User: The target is an HTH tetR-type domain-containing protein from Alteromonas, possibly just one domain of it.

Target sequence: MHNKEKIVAAATALFEESGLEALSVRTVAQRAGLSTIGIYSHFKGKQGLLNALYIKGCELLLNEIEGVTGKTDSDKILEASERLLDFSVSHGAYYRLVFNPTAHECIPSEEAATAFNQITHKLSSLTLPIHKKFPTPEKGSASASHILALIHGFVSLNDTGIFAYNSSASESRSDGQKTSYSLPWKDRALQAIRLHVYAIAATQ

Starting nanobody, numbered sequentially like the target: EVQLVESGGGLVQAGESLRLSCAASGSISSYNQMGWYRQPPGKQREGVAAIASNGRTIYAESVKGRFAISKANAKNTVYLQMNSLRPEDTAVYYCKVLDFFWFYWGQGTQVTVSS

A model of the two together, with the target as the first chain:
């Protein structure tokens, strides 16, 4: 394994275990079994490491939405939306880094910005077809941005715990009683997105 | 969609100061991040400083203590105060914004620092 790959793997592990606070040139070097000079030979300090994580987060996110298989244009959007909501839970640190880099002391590089724009291009390509009467790239981009804003809104509100107060989640019972393991906040988000997609399709 | 126009670049001697401005076509209070980037001769664009909508700032290590980013929401303008300039700071400086969906770039302004 190349030292650059070892460094990214170490930074990834530290970031996933402990978040931004654990991430420094020194801690990454220790984890990778390299000197701090060895880190600087491959990366320009903490910003270089943060940007590598940013780009990885973008790649993971893009991989989640590229494989949607829904039967209709609307089903594809809803599938992609659900995958993004799930990503915000399973890869929450990456989600927060990618969508709020300043809070994580990240100044996205040109490569990082390109990686991010691939995600928004993919979302735009999924939303464009629902504008059947007068499809334009601008309409696809606008509707994709609205859907992403809905996703961010529900993710951010979920992070505050507000949906847990209004949730009736229950655990599975041994007698076969159906349990609600679902994330009520996710169901609310998908309902809002479905209504938005329907309204767009109905007004075309 | 978003238009960014940088100004204030020029030729200066090492140790001197410059102030760059970036005028935005939209309300800068609504952008997730605004920042300054630079492209040194023959190199890729690199981040220099960023400011969030809430005023939080971050800096590349090479410029901490010398550069200061700020914004004037009423003027839709982001500034970069560059003090104690070095020849290594020679680059085309770009304004960049992230609205929550796209990154947008300005056209750039040249800063040349002679020794």
């Amino acid at each position: 394994m190349h030292n650059k790959e070892k460094i990214v793997a170490a930074a990834t592990a530290l970031f996933e275990e402990s978040g931004l606070e654990a991430l420094s040139v020194r801690t990454v070097a220790q984890r990778a079994g390299l000197s701090t000079i060895g880190i600087y030979s491959h990366f320009k300090g903490k910003q270089g490491l943060l940007n590598a994580l940013y780009i990885k987060g973008c790649e993971l996110l893009l991989n989640e939405i590229e494989g949607v298989t829904g039967k209709t244009d609307s089903d594809k959007i809803l599938e992609a939306s659900e995958r993004l909501l799930d990503f915000s839970v399973s890869h929450g640190a990456y989600y927060r880094l990618v969508f709020n880099p300043t809070a994580h002391e990240c100044i996205p590089s040109e490569e990082a910005a390109t990686a991010f724009n691939q995600i928004t291009h993919k979302l735009s390509s999924l939303t464009l077809p629902i504008h059947k009467k007068f499809p334009t790239p601008e309409k696809g981009s606008a509707s994709a941005s609205h859907i992403l804003a809905l996703i961010h809104g529900f993710v951010s509100l979920n992070d505050t715990g507000i949906f847990a107060y209004n949730s009736s989640a229950s655990e599975s019972r041994s007698d076969g009683q159906k349990t609600s393991y679902s994330l009520p906040w996710k169901d609310r988000a998908l309902q809002a997105i479905r209504l938005h997609v329907y309204a767009i399709a109905a007004t075309q | 969609e978003v238009q960014l126009v940088e100004s204030g670049g020029g030729l200066v001697q090492a140790g001197e100061s410059l102030r760059l401005s970036c005028a935005a076509s939209g309300s800068i209070s609504s952008y997730n991040q605004m920042g300054w980037y630079r492209q040194p001769p023959g190199k890729q664009r690199e981040g220099v400083a960023a400011i969030a909508s809430n005023g939080r700032t971050i800096y590349a290590e090479s410029v901490k203590g010398r550069f200061a980013i700020s914004k004037a929401n009423a003027k839709n303008t982001v500034y970069l105060q560059m003090n104690s300039l070095r020849p290594e700071d020679t680059a085309v400086y770009y304004c960049k914004v992230l609205d929550f969906f796209w990154f947008y770039w300005g056209q750039g302004t040249q800063v040349t620092v002679s020794s």

Model: All structures and outcomes here come from a structure prediction model, with no experimental check.

User: The first mutant is W102V. The nanobody's W102, in CDR3, lies against target N117, T120 and H121 and hydrogen-bonds to S141. True or false: predicted binding changes very little from the starting design, our first reference.

Model: False; it deteriorates sharply. Valine only grazes target F116, N117 and T120, probably because it is too short to cover the same surface and has no side-chain hydrogen-bond donor.

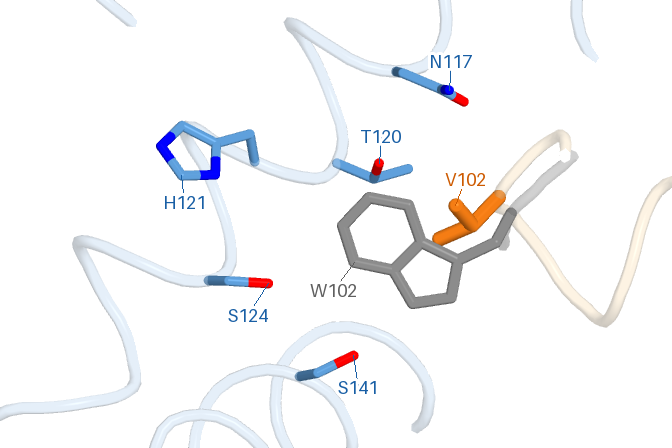
W102V beside target N117, T120, H121 and S141, with the old side chain gray, the new one orange and target residues blue. These views use one predicted model apiece and draw its polar contacts as dashes; the text follows the consensus of the predictions, so the two can differ.

User: Is binding lost when W102V is paired with T57A? The nanobody's T57, in CDR2, has no consistent target contact.

Model: Yes, predicted binding declines, though less than with W102V alone. Valine rests on target T120, while the alanine makes no steady contact, so it is unclear why T57A softens the loss.

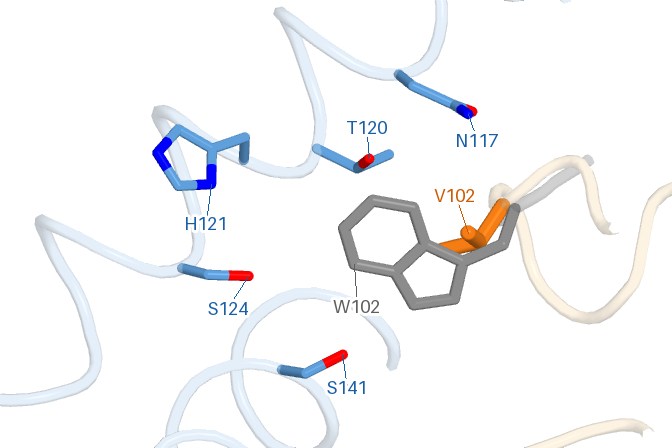
W102V with target N117, T120, H121 and S141.

User: The nanobody's F100, in CDR3, sits against target S145, L148 and A149. Does F100Y improve complementarity?

Model: No, predicted binding is about the same, and the reference stays. Tyrosine hydrogen-bonds to the backbone of target S145 and keeps A149 but loses L148, so the changes may cancel.

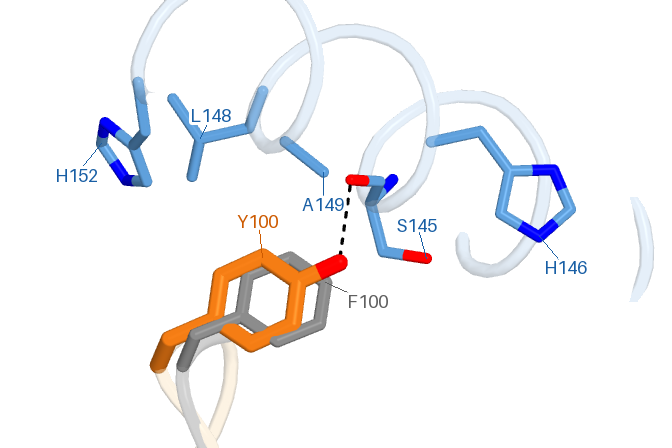
F100Y with target S145, L148 and A149.

User: Weaker or stronger with Q33E and F100G? Besides removing that ring, this replaces a CDR1 glutamine that hydrogen-bonds to target T102 and the backbone of C106.

Model: Much weaker, the model predicts, and it cannot place the nanobody reliably. Glycine may give up nonpolar contact and loosen CDR3, but this pair cannot assign the blame.

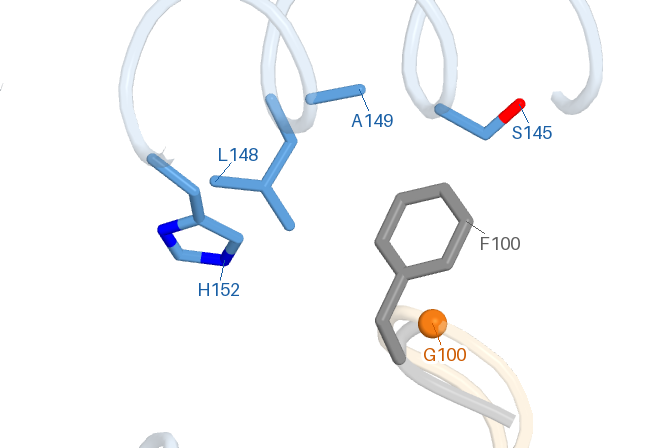
F100G overlaid on the reference pose, with target S145, L148 and A149.

User: Next are F101L and F103W, both in CDR3. The nanobody's F101 touches target T120, A144, S145 and L148, and its F103 touches P108, A113 and F116. Their backbones hydrogen-bond to target T120 and N117, respectively. True or false: predicted binding hardly changes.

Model: False; it falls steeply, and no dependable pose emerges. Leucine may underfill one site, or tryptophan may crowd the other.

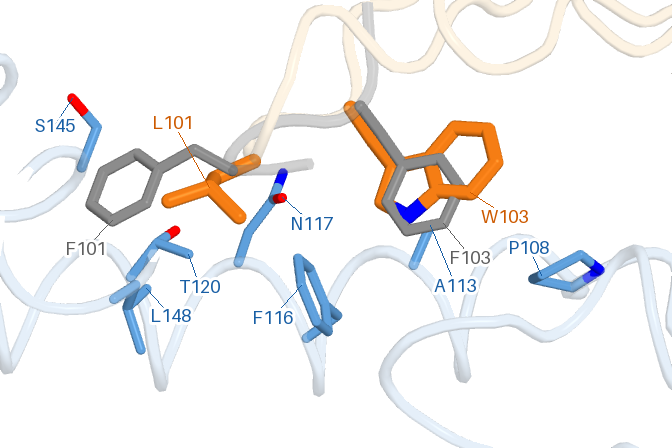
F101L and F103W with target P108, F116, T120 and L148.

User: Is binding lost with T57A and F103Y, which shorten the noncontacting threonine and add a hydroxyl to the ring beside target F116?

Model: No, it is predicted to improve, and this mutant becomes the reference. Tyrosine keeps the phenylalanine's contacts and adds a hydrogen bond to target Y54. That bond plausibly helps, though T57A may contribute despite still lacking steady contact.

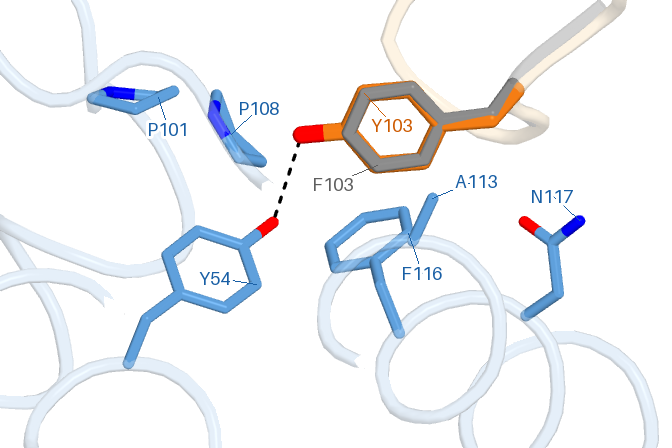
F103Y with target Y54, P108, A113 and F116.

User: Does F100G alone, removing the ring beside target S145, L148 and A149, improve complementarity?

Model: No, predicted binding worsens. Glycine makes no lasting contact, which suggests that this helical surface needs a side chain to cover it.

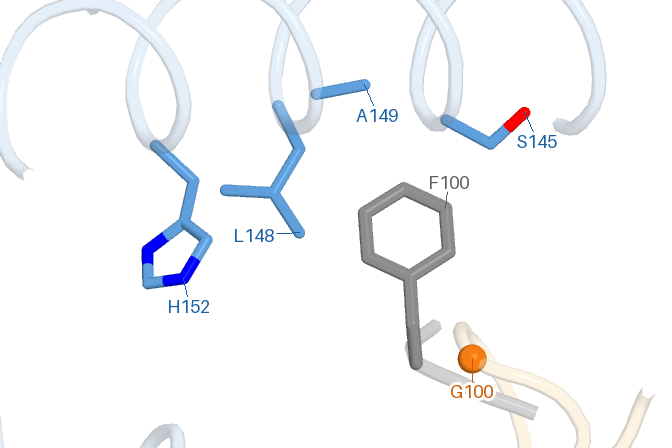
F100G with target S145, L148 and A149.

User: Weaker or stronger with I58N and Y103L? The nanobody's I58, in CDR2, lies against target T102, E105, C106 and I107, and its Y103 has the packing and Y54 bond just described.

Model: Far weaker in the prediction, with no trustworthy pose. Asparagine puts a polar group where a nonpolar one fitted, and leucine lacks both ring and hydroxyl. Either could be responsible.

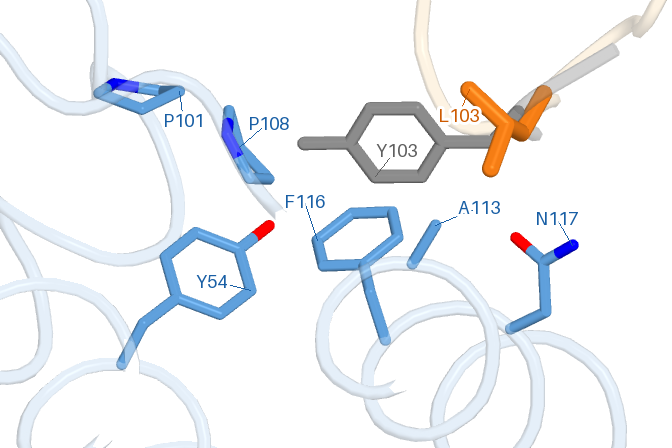
Y103L overlaid on the reference pose, with target Y54, P108 and F116.

User: Now W102V goes into this reference, where the tryptophan touches target N117, T120 and H121. True or false: predicted binding changes very little.

Model: False; it deteriorates. Valine again only brushes the target, and the nanobody's Q33 loses its bond to the backbone of target C106. In this setting, little seems to make up for the missing ring.

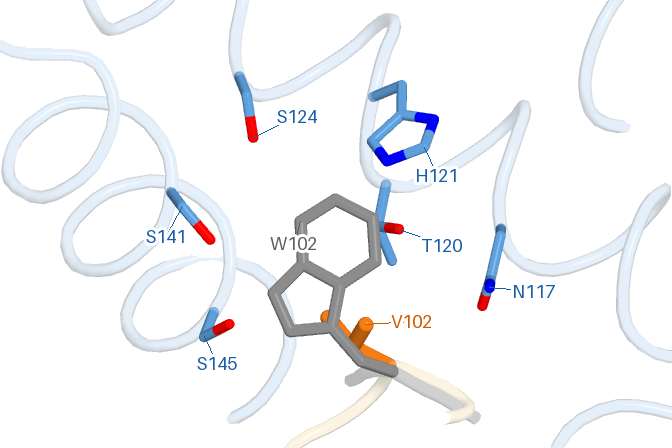
W102V with target N117, T120 and H121.

User: Is binding lost with Q33N and Y103F? The glutamine hydrogen-bonds to target T102 and C106, and the tyrosine to Y54.

Model: Yes, predicted binding declines heavily. The shorter asparagine scarcely reaches target T102, and phenylalanine keeps the packing but not the Y54 bond. The missing hydrogen bonds are a likely cause, though neither mutation is isolated.

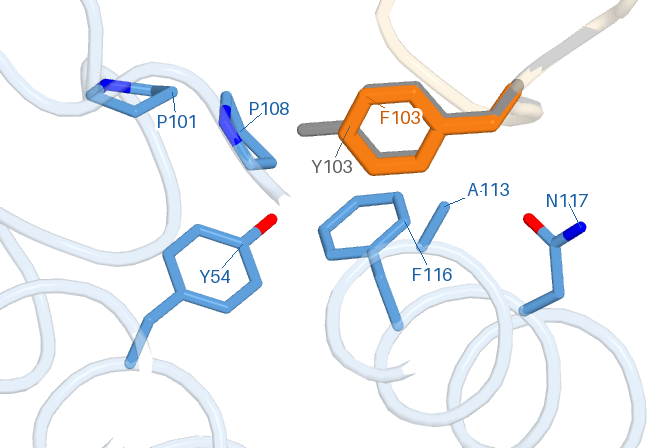
Y103F with target Y54, P108, A113 and F116.

User: Do Q33E and W102V together improve complementarity? They replace that same glutamine and the tryptophan on target N117, T120 and H121.

Model: Yes, predicted binding improves, and both carry into the new reference. Glutamate rests against target T102 without the old hydrogen bonds, and valine against T120. The nanobody's R56 gains a bond to the backbone of target T102, and its F100 reaches target H146. W102V alone hurt the same reference, so Q33E makes the difference here, perhaps by letting the loops settle differently.

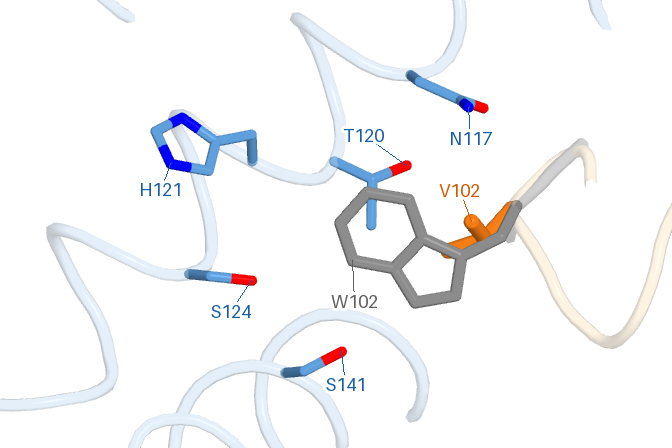
W102V with target N117, T120, H121 and S141.

User: The nanobody's A50, in CDR2, touches target I107. Weaker or stronger with A50H?

Model: Weaker, according to the model. Histidine keeps target I107 and adds a hydrogen bond to T102, while the nanobody's R56 loses target A103. The contacts don't clearly explain the decline, though the larger ring may crowd the site.

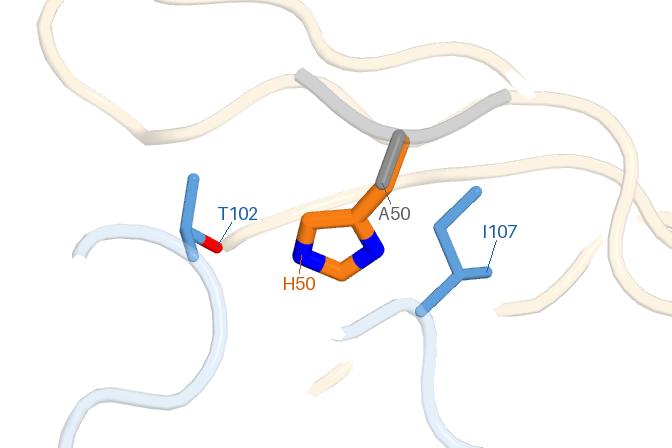
A50H with target T102 and I107.

User: Next are A52Y and Y103T. The alanine, in CDR2, just brushes target T102, while the tyrosine touches A113 and F116 and bonds to Y54. True or false: predicted binding barely moves.

Model: False; it drops greatly, and the pose becomes uncertain. A tyrosine may be too bulky at nanobody position 52, or a threonine too small at 103.

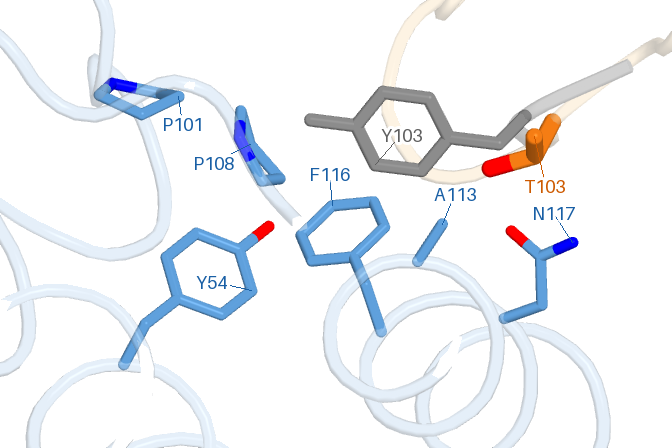
Y103T overlaid on the reference pose, with target Y54, A113 and F116.

User: Is binding lost with R56K? This CDR2 arginine bonds to the backbone of target T102, touches A103 and forms a salt bridge with E105.

Model: No, the prediction shows a gain, making this the reference. Lysine keeps the salt bridge and lies against target T102, giving up the backbone bond and A103. Its slimmer tip may fit more easily, but the contacts alone don't explain the gain.

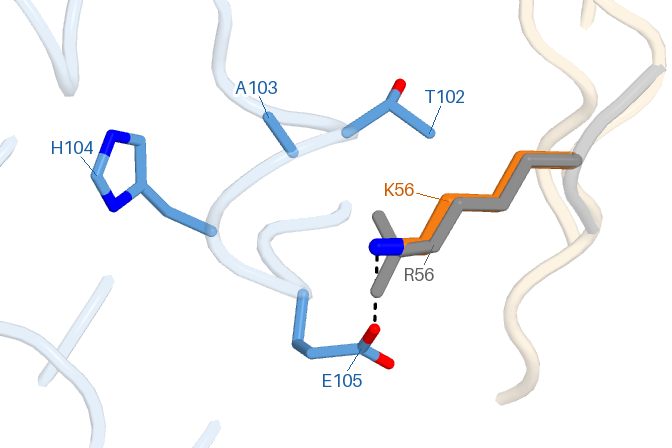
R56K with target T102, A103 and E105.

User: Do F100G and Y103F improve complementarity? The nanobody's F100 now touches target S145, H146 and A149. Its Y103 touches A113 and F116, with no steady Y54 bond in this reference.

Model: No, predicted binding worsens greatly, with no reliable placement. F100G hurt by itself earlier, so the missing ring is probably part of the cause.

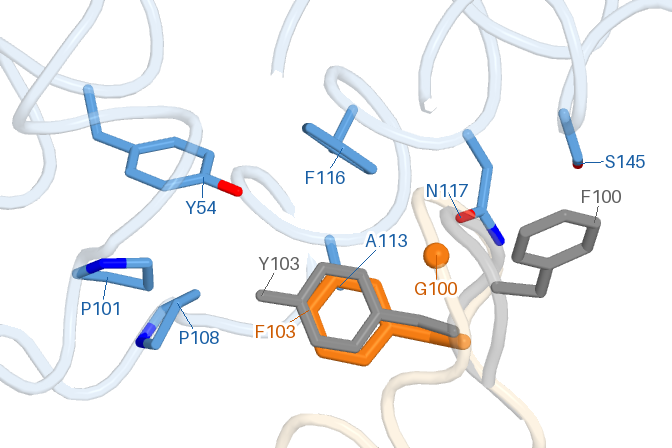
Y103F and F100G overlaid on the reference pose, with target Y54, F116 and S145.

User: Weaker or stronger with E33V and F100Y? The glutamate only skims target P101, T102 and P108, and the phenylalanine covers S145, H146 and A149.

Model: Much weaker, by prediction. Valine hardly meets target T102, and tyrosine keeps only S145. The nanobody's Y103 regains target Y54, but its framework Y37 loses target I107 and P108. F100Y was neutral earlier, which casts suspicion on E33V, although the background has changed.

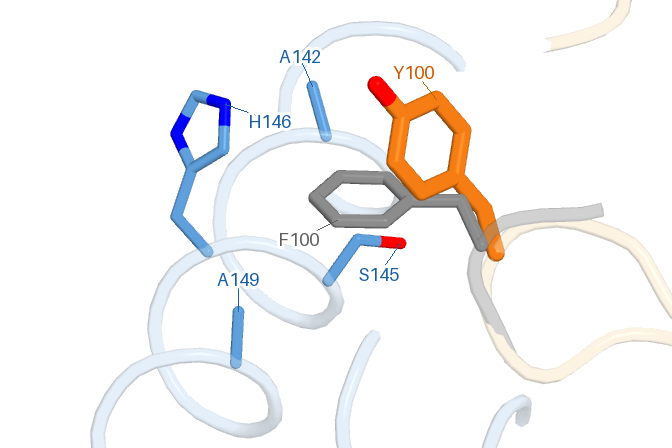
F100Y with target S145, H146 and A149.

User: Now N32S and Y103F. The asparagine, in CDR1, has no regular contact in this reference, and the tyrosine touches target A113 and F116. True or false: predicted binding changes very little.

Model: False; it deteriorates severely. Serine makes no steady contact either, and phenylalanine touches target P108, A113, F116 and N117. The nanobody's K56 loses its packing on target T102, and its V102 leaves T120, but other bonds appear. The contacts don't readily account for so large a loss.

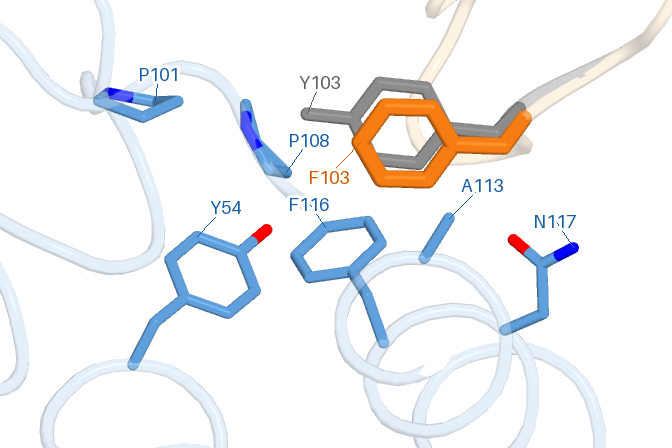
Y103F with target Y54, P108, F116 and N117.

User: Which design comes out best overall?

Model: The reference carrying Q33E, R56K, T57A, W102V and F103Y. It has a confidently modelled interface and is predicted to bind far better than the start.

Its sequence is: EVQLVESGGGLVQAGESLRLSCAASGSISSYNEMGWYRQPPGKQREGVAAIASNGKAIYAESVKGRFAISKANAKNTVYLQMNSLRPEDTAVYYCKVLDFFVYYWGQGTQVTVSS

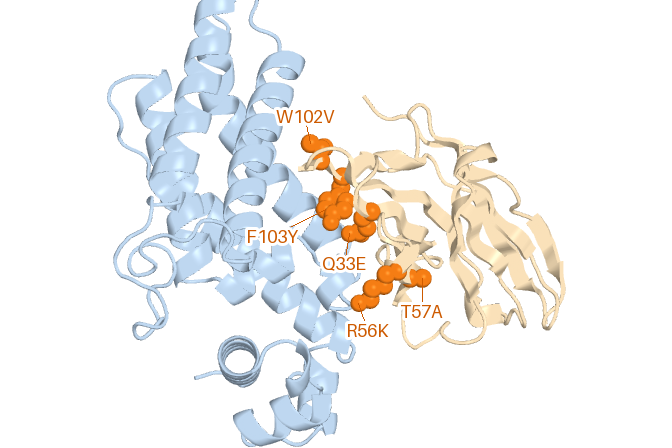
The final complex, with the target pale blue, the nanobody pale orange and side chains that differ from the start as orange spheres.

User: What does this target want from a binder?

Model: The predictions favor aromatic CDR3 side chains against the target's helices. Phenylalanine at nanobody position 100 covers target S145, H146 and A149, and another at 101 contacts target F99, F116, L148 and H152. Tyrosine at 103 lies on target A113 and F116 and sometimes reaches Y54. Every mutant replacing that tyrosine fares far worse, though each carries a second mutation.

Around target T102 to P108, the favored nanobody has small residues at 50 and 52, nonpolar I58, and a lysine at 56 pairing with target E105. Its framework helps too, with Y37 on target I107 and P108, and R45 and W105 on target E110.

The predictions argue against glycine at nanobody position 100, histidine at 50 and, less certainly, polar or bulky replacements at 58 and 52, respectively. They also discourage judging positions separately: valine at 102 is favored only alongside glutamate at 33, and an extra hydrogen bond does not guarantee better predicted binding.